Interviewer: The target is PF1875, a putative type 4B encapsulin shell protein from Pyrococcus furiosus, with this sequence: MENNNIMSQVKEIIEAAIKELEDDGFEPDIILAGPIFIRYLPEDVRLKVYEIEELGSDAIIADSKYLGQIKKAAKRISIDPLLQEKEWEKIIEEIPTQE

The starting design is a 94-residue minibinder: HDLKIVKIIKKTMLKIIKTYEKLEANEGGDGKLEKKLYKKLKKLFKKLYKNLAKLEGSKIYDKVRENVMIFTIMAQAPGLPAKTIRAFFNRITQ

Co-folded model of the target and the binder:
């Protein structure tokens, strides 16, 4: 019940980011998602998904056609609507020590 | 050789990270320095992808291409801290 509400909110955040990129003339096709973000990623997302450990609760939606060009072809989003000054501390606390 | 090209790619990626670190340090500061750093980034990304192309046909190409793609998306995402990009770089180059 509560998870379905969060997943619905994540879907809305993703759709808004896609629309912003489309309004700028891009065609997003990739989402990089942190492990926390990916827990709530809808299964029907039509972007190629890469899980990136370092992103935590963040995700980045991008148009791969413009890689290597300094353009605004990517949009960073977060699933933490409770985000406060301590977003950084939460991310650090949840990231395991690397080998 | 492929190893020489990979070394150039790694070095170029590190220069890109350092340039974003300078942009972070200059946040809210000199707009002329900011423009110069973005011009440097444009050249560094051009160099990065030129060298990636030299690996086409190599057995390591698909993995290197994937890492360069992910790195580029992270680096171009507005507001992603440079230390997050550096952490990814460190993980993939170990």
């Amino acid at each position: 019940m509560e998870n379905n509400n969060i997943m619905s909110q994540v879907k809305e955040i993703i759709e808004a980011a896609i629309k912003e990129l489309e309004d700028d003339g891009f065609e997003p096709d990739i989402i990089l998602a942190g492990p926390i973000f990916i827990r709530y990623l809808p299964e029907d997302v039509r972007l190629k998904v890469y899980e990136i450990e370092e992103l935590g609760s963040d995700a980045i939606i991008a148009d791969s056609k413009y890689l290597g060009q300094i353009k605004k072809a990517a949009k960073r989003i977060s699933i933490d609507p409770l985000l406060q000054e301590k977003e950084w501390e939460k991310i650090i606390e949840e990231i395991p020590t690397q080998e | 050789h492929d190893l020489k090209i990979v070394k150039i790619i790694k070095k170029t990626m590190l220069k890109i990270i350092k340039t974003y670190e300078k942009l972070e340090a200059n946040e809210g500061g000199d707009g002329k320095l900011e423009k110069k750093l973005y011009k440097k980034l444009k050249k560094l990304f051009k160099k990065l992808y030129k060298n990636l192309a030299k690996l086409e046909g190599s057995k390591i190409y698909d993995k290197v291409r994937e890492n360069v793609m992910i790195f580029t998306i992270m680096a171009q995402a507005p507001g992603l801290p440079a230390k997050t990009i550096r952490a990814f770089f460190n993980r993939i180059t170990q």

Where do they meet?

Designer: Binder helix 3 lies across a hydrophobic patch that includes target Ile30, Leu32, Ile60 and Leu67. Helix 2 meets the target loop from Leu67 to Ile70, the loop after helix 3 approaches target Arg76, and helix 4 faces target Glu53 and Glu54. All structures and binding outcomes here are computed predictions, not measurements.

Interviewer: What does P81D do, in the loop before helix 4?

Designer: It is predicted to be neutral, so the starting design remains the running best. Binder Pro81 only grazes target Arg76. An aspartate could in principle pair with that arginine, but this one makes no lasting contact with the target.

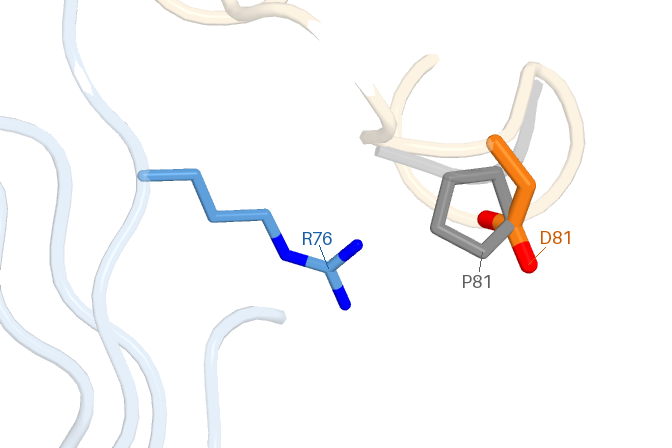
P81D beside target Arg76, with the old side chain gray, the new one orange and the target blue. Only one of the repeated predictions is pictured each time, with dashes for its possible hydrogen bonds; the text goes by what most predictions agree on, which may be fewer bonds.

Interviewer: And Q76N, in helix 3?

Designer: Predicted affinity is essentially unchanged, and the swap is not kept. Binder Gln76 hydrogen-bonds to the backbone of target Gln69, whereas the shorter asparagine rests against target Ile70. Helix 2 loses some packing, but binder Tyr38 gains a hydrogen bond to target Lys71, so the changes may cancel.

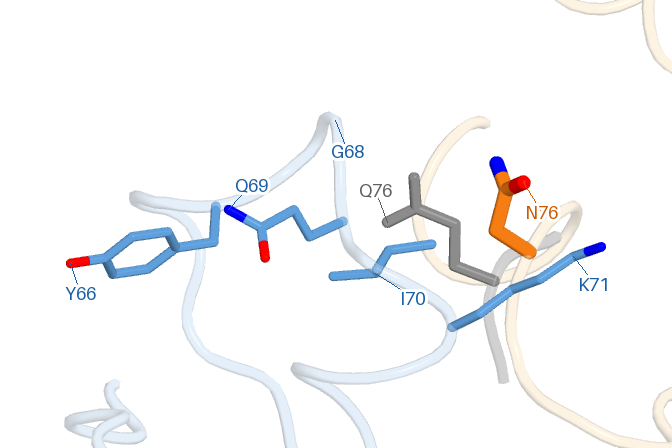
Q76N with target Gly68, Gln69, Ile70 and Lys71.

Interviewer: What about F88V, in helix 4?

Designer: Predicted affinity decreases, so phenylalanine stays. Its ring spans target Ile52 and Glu54, while valine reaches only Glu54. Binder Leu80 also loses target Leu55. A large side chain seems useful for covering this edge of the hydrophobic patch.

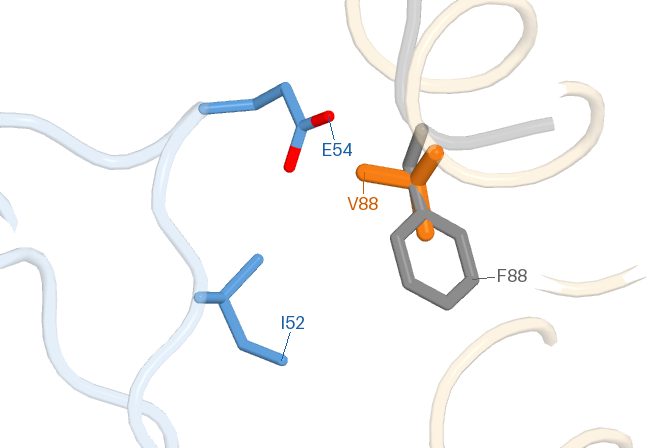
F88V with target Ile52 and Glu54.

Interviewer: How does K10E+Y49F+I60V fare?

Designer: It gives a slight predicted gain and becomes the running best. Binder positions 10 and 60, in helices 1 and 3, make no regular target contact. In helix 2, Phe49 meets target Leu67 and Gly68 as the tyrosine does. Elsewhere, the backbone of binder Pro78 gains a hydrogen bond to target Arg76. No single swap can take the credit.

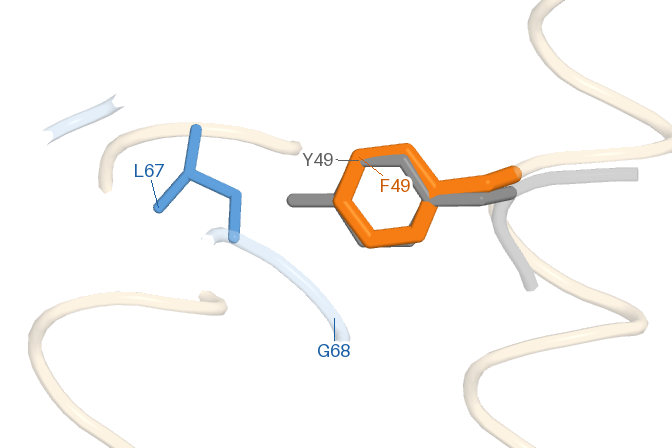
Y49F with target Leu67 and Gly68.

Interviewer: What happens with T84Y, in helix 4?

Designer: It is predicted to be deleterious and is dropped. Binder Thr84 sits against target Glu54, which the tyrosine hardly reaches, and binder Phe88 loses target Ile52. The bulky ring may disturb its neighbor's packing.

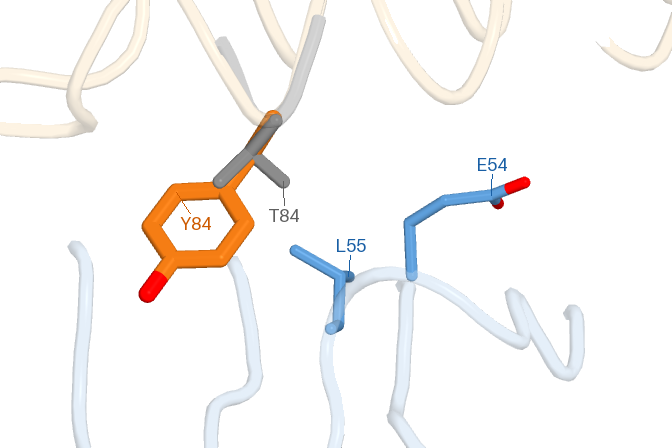
T84Y with target Glu54 and Leu55.

Interviewer: And E10K, restoring the original lysine?

Designer: Predicted affinity holds steady, so the running best keeps Glu10. Neither residue engages the target, which suggests that K10E contributes little to the earlier predicted gain.

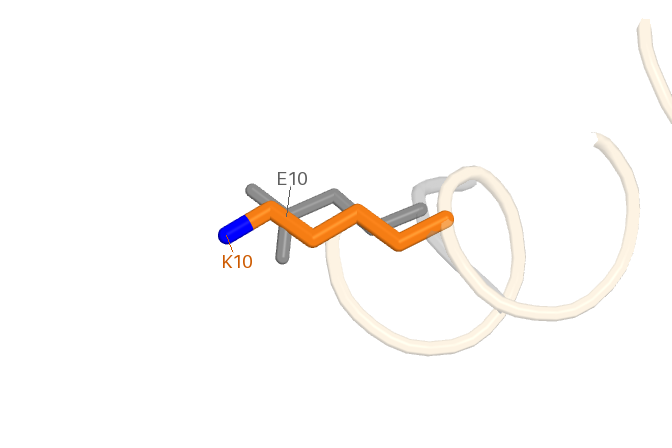
E10K, with no target residue near enough to draw.

Interviewer: What comes of Q76E+L80Y?

Designer: The candidate is predicted to be neutral and is set aside. Binder Glu76 hydrogen-bonds to the backbone of target Gly68 and Ile70 in place of Gln69. In the binder loop, Tyr80 keeps leucine's partners, reaches target Ile60 and hydrogen-bonds to target Asp58. However, binder Met74 loses target Ile52 and Leu55, which may offset those additions.

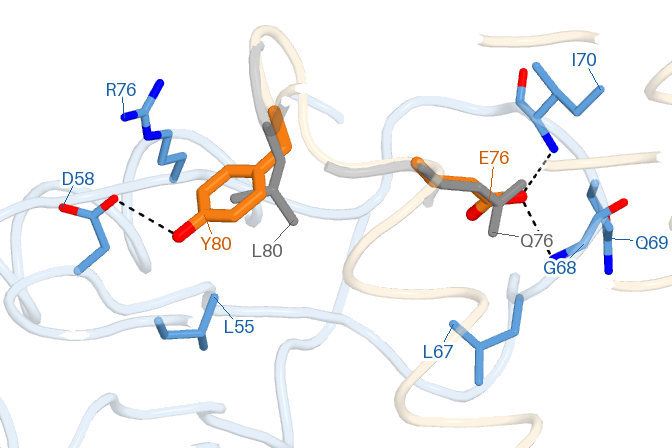
Q76E+L80Y with target residues including Leu55, Asp58, Gly68 and Ile70.

Interviewer: And E66K+Q76E, both in helix 3?

Designer: Predicted affinity increases, making this the running best. Binder Glu76 hydrogen-bonds along the backbone of target Gly68, Gln69 and Ile70, where glutamine bonds only to Gln69. A carboxylate is well suited to accepting bonds from a loop's backbone NH groups. Binder Lys66 keeps the contact with target Tyr50 while reversing the charge. Since Q76E also appears in the preceding neutral pair, I can't credit it alone.

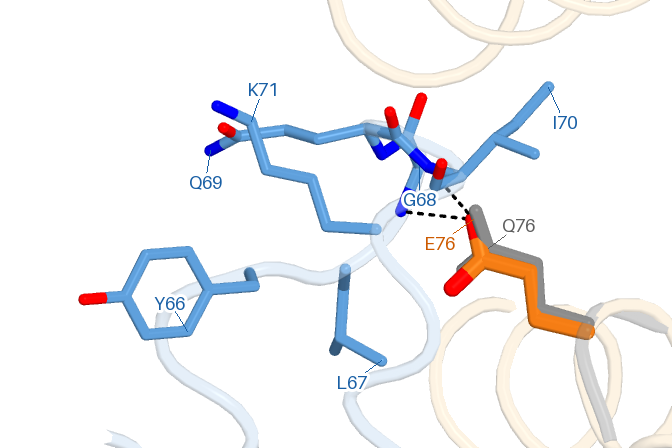
Q76E with the target loop from Tyr66 to Lys71.

Interviewer: What does H1N do, at the binder's N-terminus?

Designer: It is predicted to be beneficial and joins the running best. Neither histidine nor asparagine has a stable target contact, so the contacts don't explain this result.

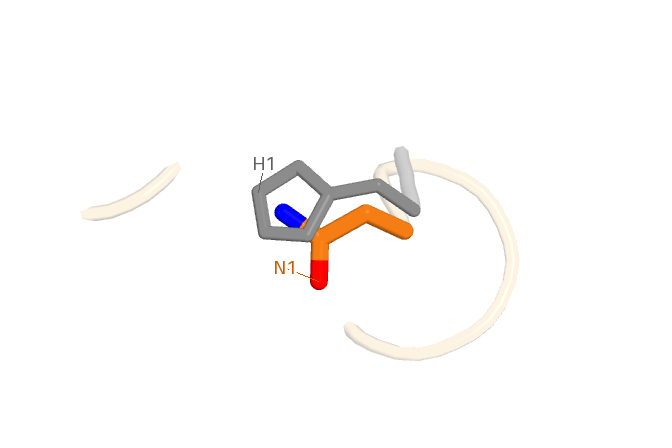
H1N, with no target residue close enough to show.

Interviewer: How about F49M+E76M+P78Q?

Designer: That is a predicted loss, and none of it carries forward. Binder Met49 keeps the ring's partners. Met76 touches target Leu67 and Ala74 but gives up glutamate's hydrogen bonds, and the backbone of binder loop residue 78 no longer bonds to target Arg76. The missing polar contacts are a plausible cause, though the swaps aren't separated.

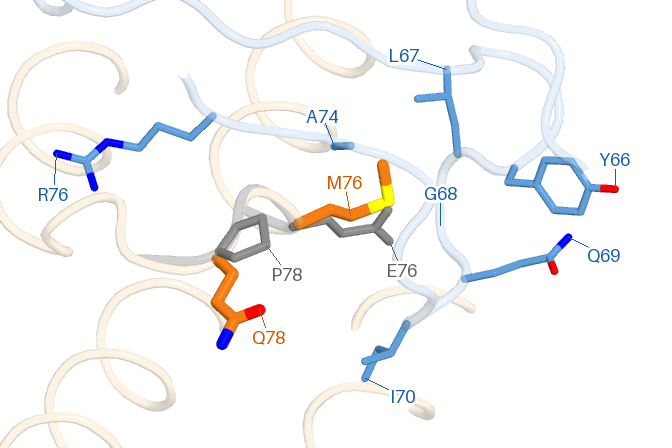
E76M+P78Q with target Tyr66 through Ile70, Ala74 and Arg76.

Interviewer: What is the outcome of F49Y+I70F?

Designer: There is no appreciable predicted change, so the running best stands. In helix 3, binder Phe70 retains target Leu32 and Ile52 and adds Tyr50. Binder Tyr49 keeps target Leu67 but loses Gly68. There seems to be room for a ring at binder position 70, without a clear benefit in this pair.

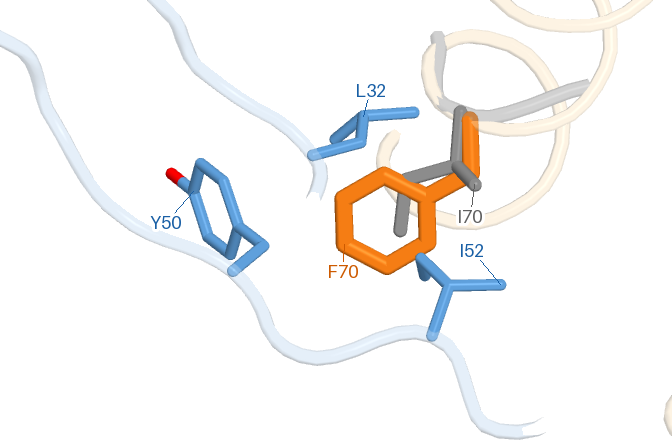
I70F with target Leu32, Tyr50 and Ile52.

Interviewer: And Y38E+K42E+F49K, all in helix 2?

Designer: Predicted affinity decreases, and the candidate is discarded. Binder Tyr38 and Lys42 lie against target Ile70, and binder Phe49 against target Leu67 and Gly68. None of their replacements maintains contact. These charged groups probably favor water over the loop's nonpolar side chains.

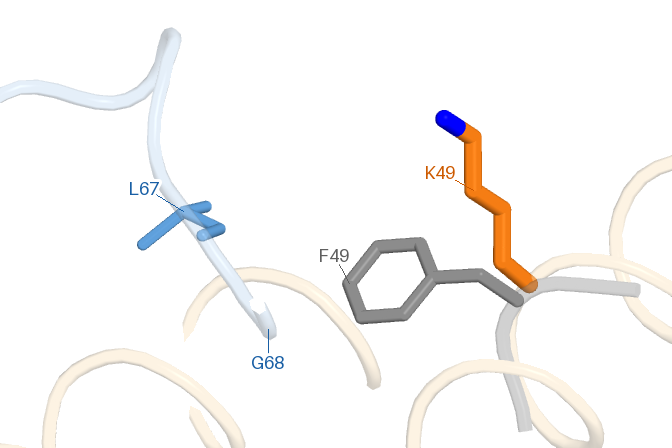
F49K with target Leu67 and Gly68.

Interviewer: Where does K66Y+I73Y+L80E land?

Designer: It brings a large predicted loss and is dropped. Binder Tyr66 still meets target Tyr50. At the center of the patch, replacing binder Ile73 with tyrosine trades target Ile60 for Ser64, while binder Met69 loses target Ile30 and Tyr50. Binder Glu80 gives up leucine's contacts with target Leu55 and Arg76. Crowding in the center and lost hydrophobic cover at the edge may both contribute.

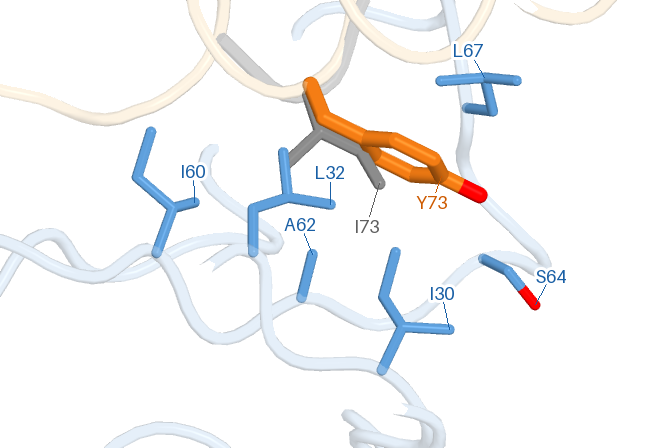
I73Y with target Ile30, Leu32, Ile60, Ala62, Ser64 and Leu67.

Interviewer: What about R91N, in helix 4?

Designer: The swap is predicted to be neutral, and arginine stays. Its salt bridges to target Glu53 and Glu54 give way to a hydrogen bond from asparagine to Glu54. Salt bridges at an interface rim often add little because water competes for the charges, which may apply here.

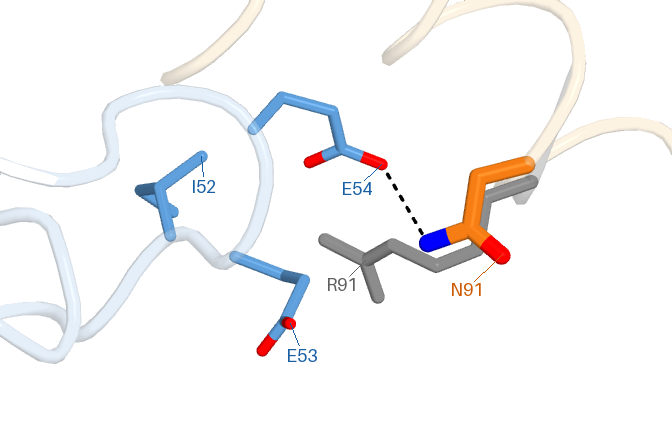
R91N with target Ile52, Glu53 and Glu54.

Interviewer: How does L41F+F45L+M69W do?

Designer: It is predicted to be deleterious, leaving the running best in place. In helix 2, Phe41 makes fuller contact with target Ile70, and binder Leu45 retains target Gly68 and Ile70. In helix 3, Trp69 trades methionine's contact with target Tyr50 for Ser64. The rigid indole may fit less well than a flexible chain, but its effect isn't isolated.

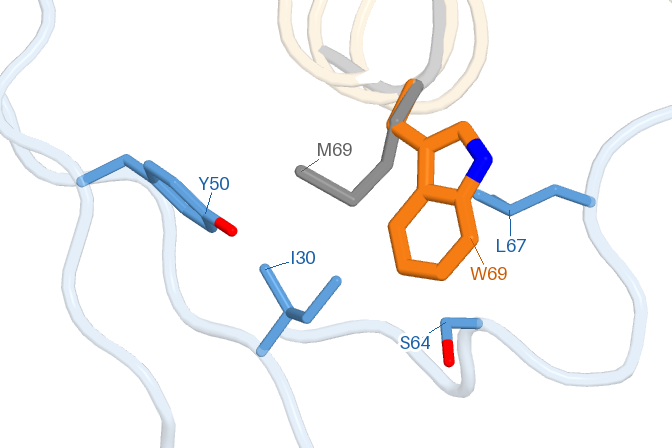
M69W with target Ile30, Tyr50, Ser64 and Leu67.

Interviewer: And L41W+F45M+P78L?

Designer: Predicted affinity decreases, so these swaps are left behind. Binder Trp41 settles against target Ile70, but Met45 loses that residue and only brushes target Gly68. Binder Leu78 lacks the backbone bond to target Arg76, and binder Glu76 loses its bonds to target Gln69 and Ile70. Redistributing bulk in helix 2 may unsettle the fit around that loop.

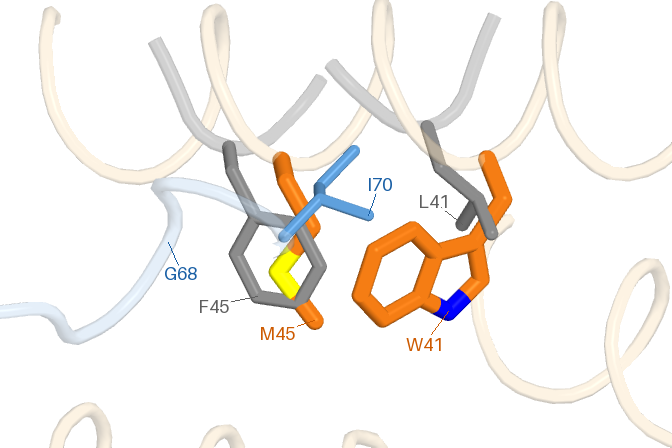
L41W+F45M with target Gly68 and Ile70.

Interviewer: What follows from M69V+G79D+T84K?

Designer: A predicted loss, so the running best is unchanged. Binder Val69 keeps target Leu67 but no longer reaches Ile30 or Tyr50. Binder Asp79 preserves glycine's backbone bond to target Arg76. Binder Lys84 leaves target Glu54 for a salt bridge with Asp58 and a hydrogen bond to the backbone of Leu55. Those polar additions may not repay the lost hydrophobic packing.

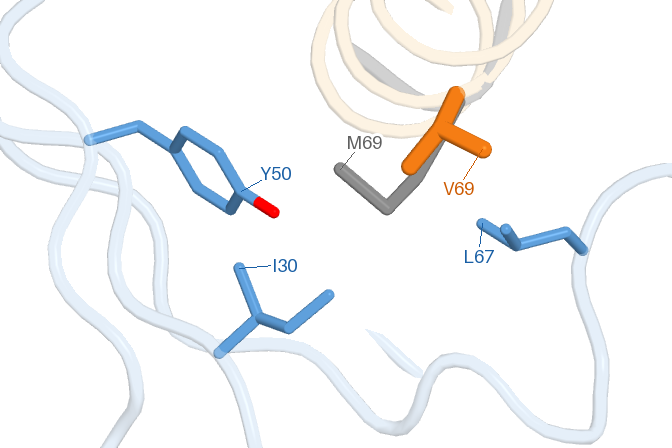
M69V with target Ile30, Tyr50 and Leu67.

Interviewer: What does A77V do, just after helix 3?

Designer: Predicted affinity increases slightly, and the candidate becomes the running best. Binder Ala77 touches only target Ile60, while valine also reaches Ala74, Lys75 and Arg76. Its extra methyl groups probably fill spare space.

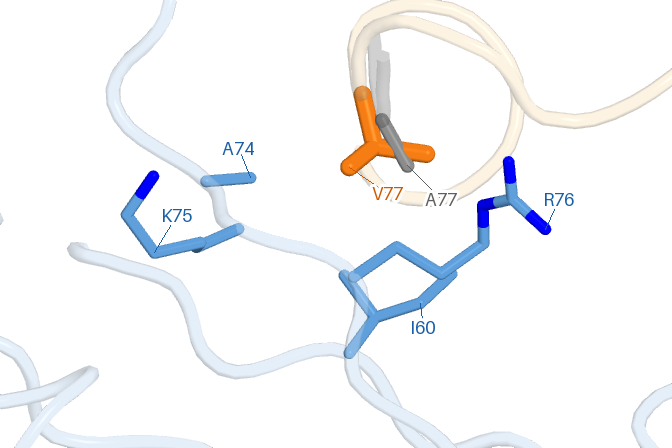
A77V with target Ile60, Ala74, Lys75 and Arg76.

Interviewer: Which design is best overall?

Designer: The one carrying H1N+K10E+Y49F+I60V+E66K+Q76E+A77V, with a large predicted gain over the start and a confidently modelled interface: NDLKIVKIIEKTMLKIIKTYEKLEANEGGDGKLEKKLYKKLKKLFKKLFKNLAKLEGSKVYDKVRKNVMIFTIMAEVPGLPAKTIRAFFNRITQ

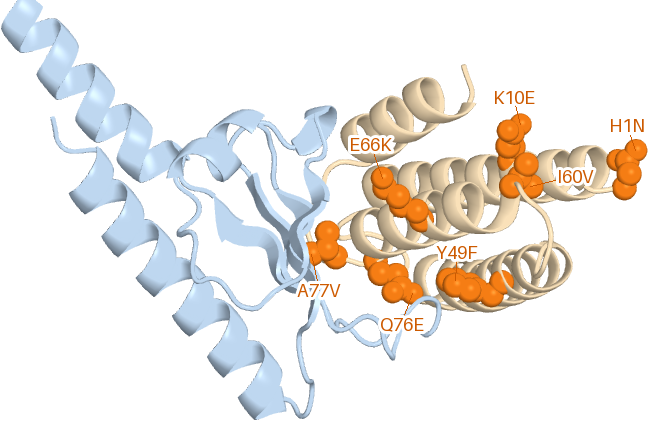
The final complex, with the target pale blue, the binder pale orange and side chains that differ from the start as orange spheres.

Interviewer: So what does this target want from a binder?

Designer: The predictions favor a closely fitted hydrophobic face on helix 3: flexible Met69, branched Ile73 at the center, and Ile70 and Met74 alongside. Binder Val77, Leu80 and the large ring of Phe88 extend that cover. At the target's Leu67 to Ile70 loop, they favor aromatic residues at binder positions 38, 45 and 49, with Glu76 accepting backbone hydrogen bonds, although that evidence comes from combined swaps. Binder positions 10, 81 and 91 tolerate the alternatives tried.

They disfavor shrinking binder Phe88 to valine or enlarging Thr84 to tyrosine. With less certainty about individual swaps, they also disfavor new charges on the contact face of helix 2 or at position 80, tyrosine at 73, and either tryptophan or valine at 69. Overall, they favor preserving the hydrophobic fit and backbone hydrogen bonds over adding salt bridges at the rim.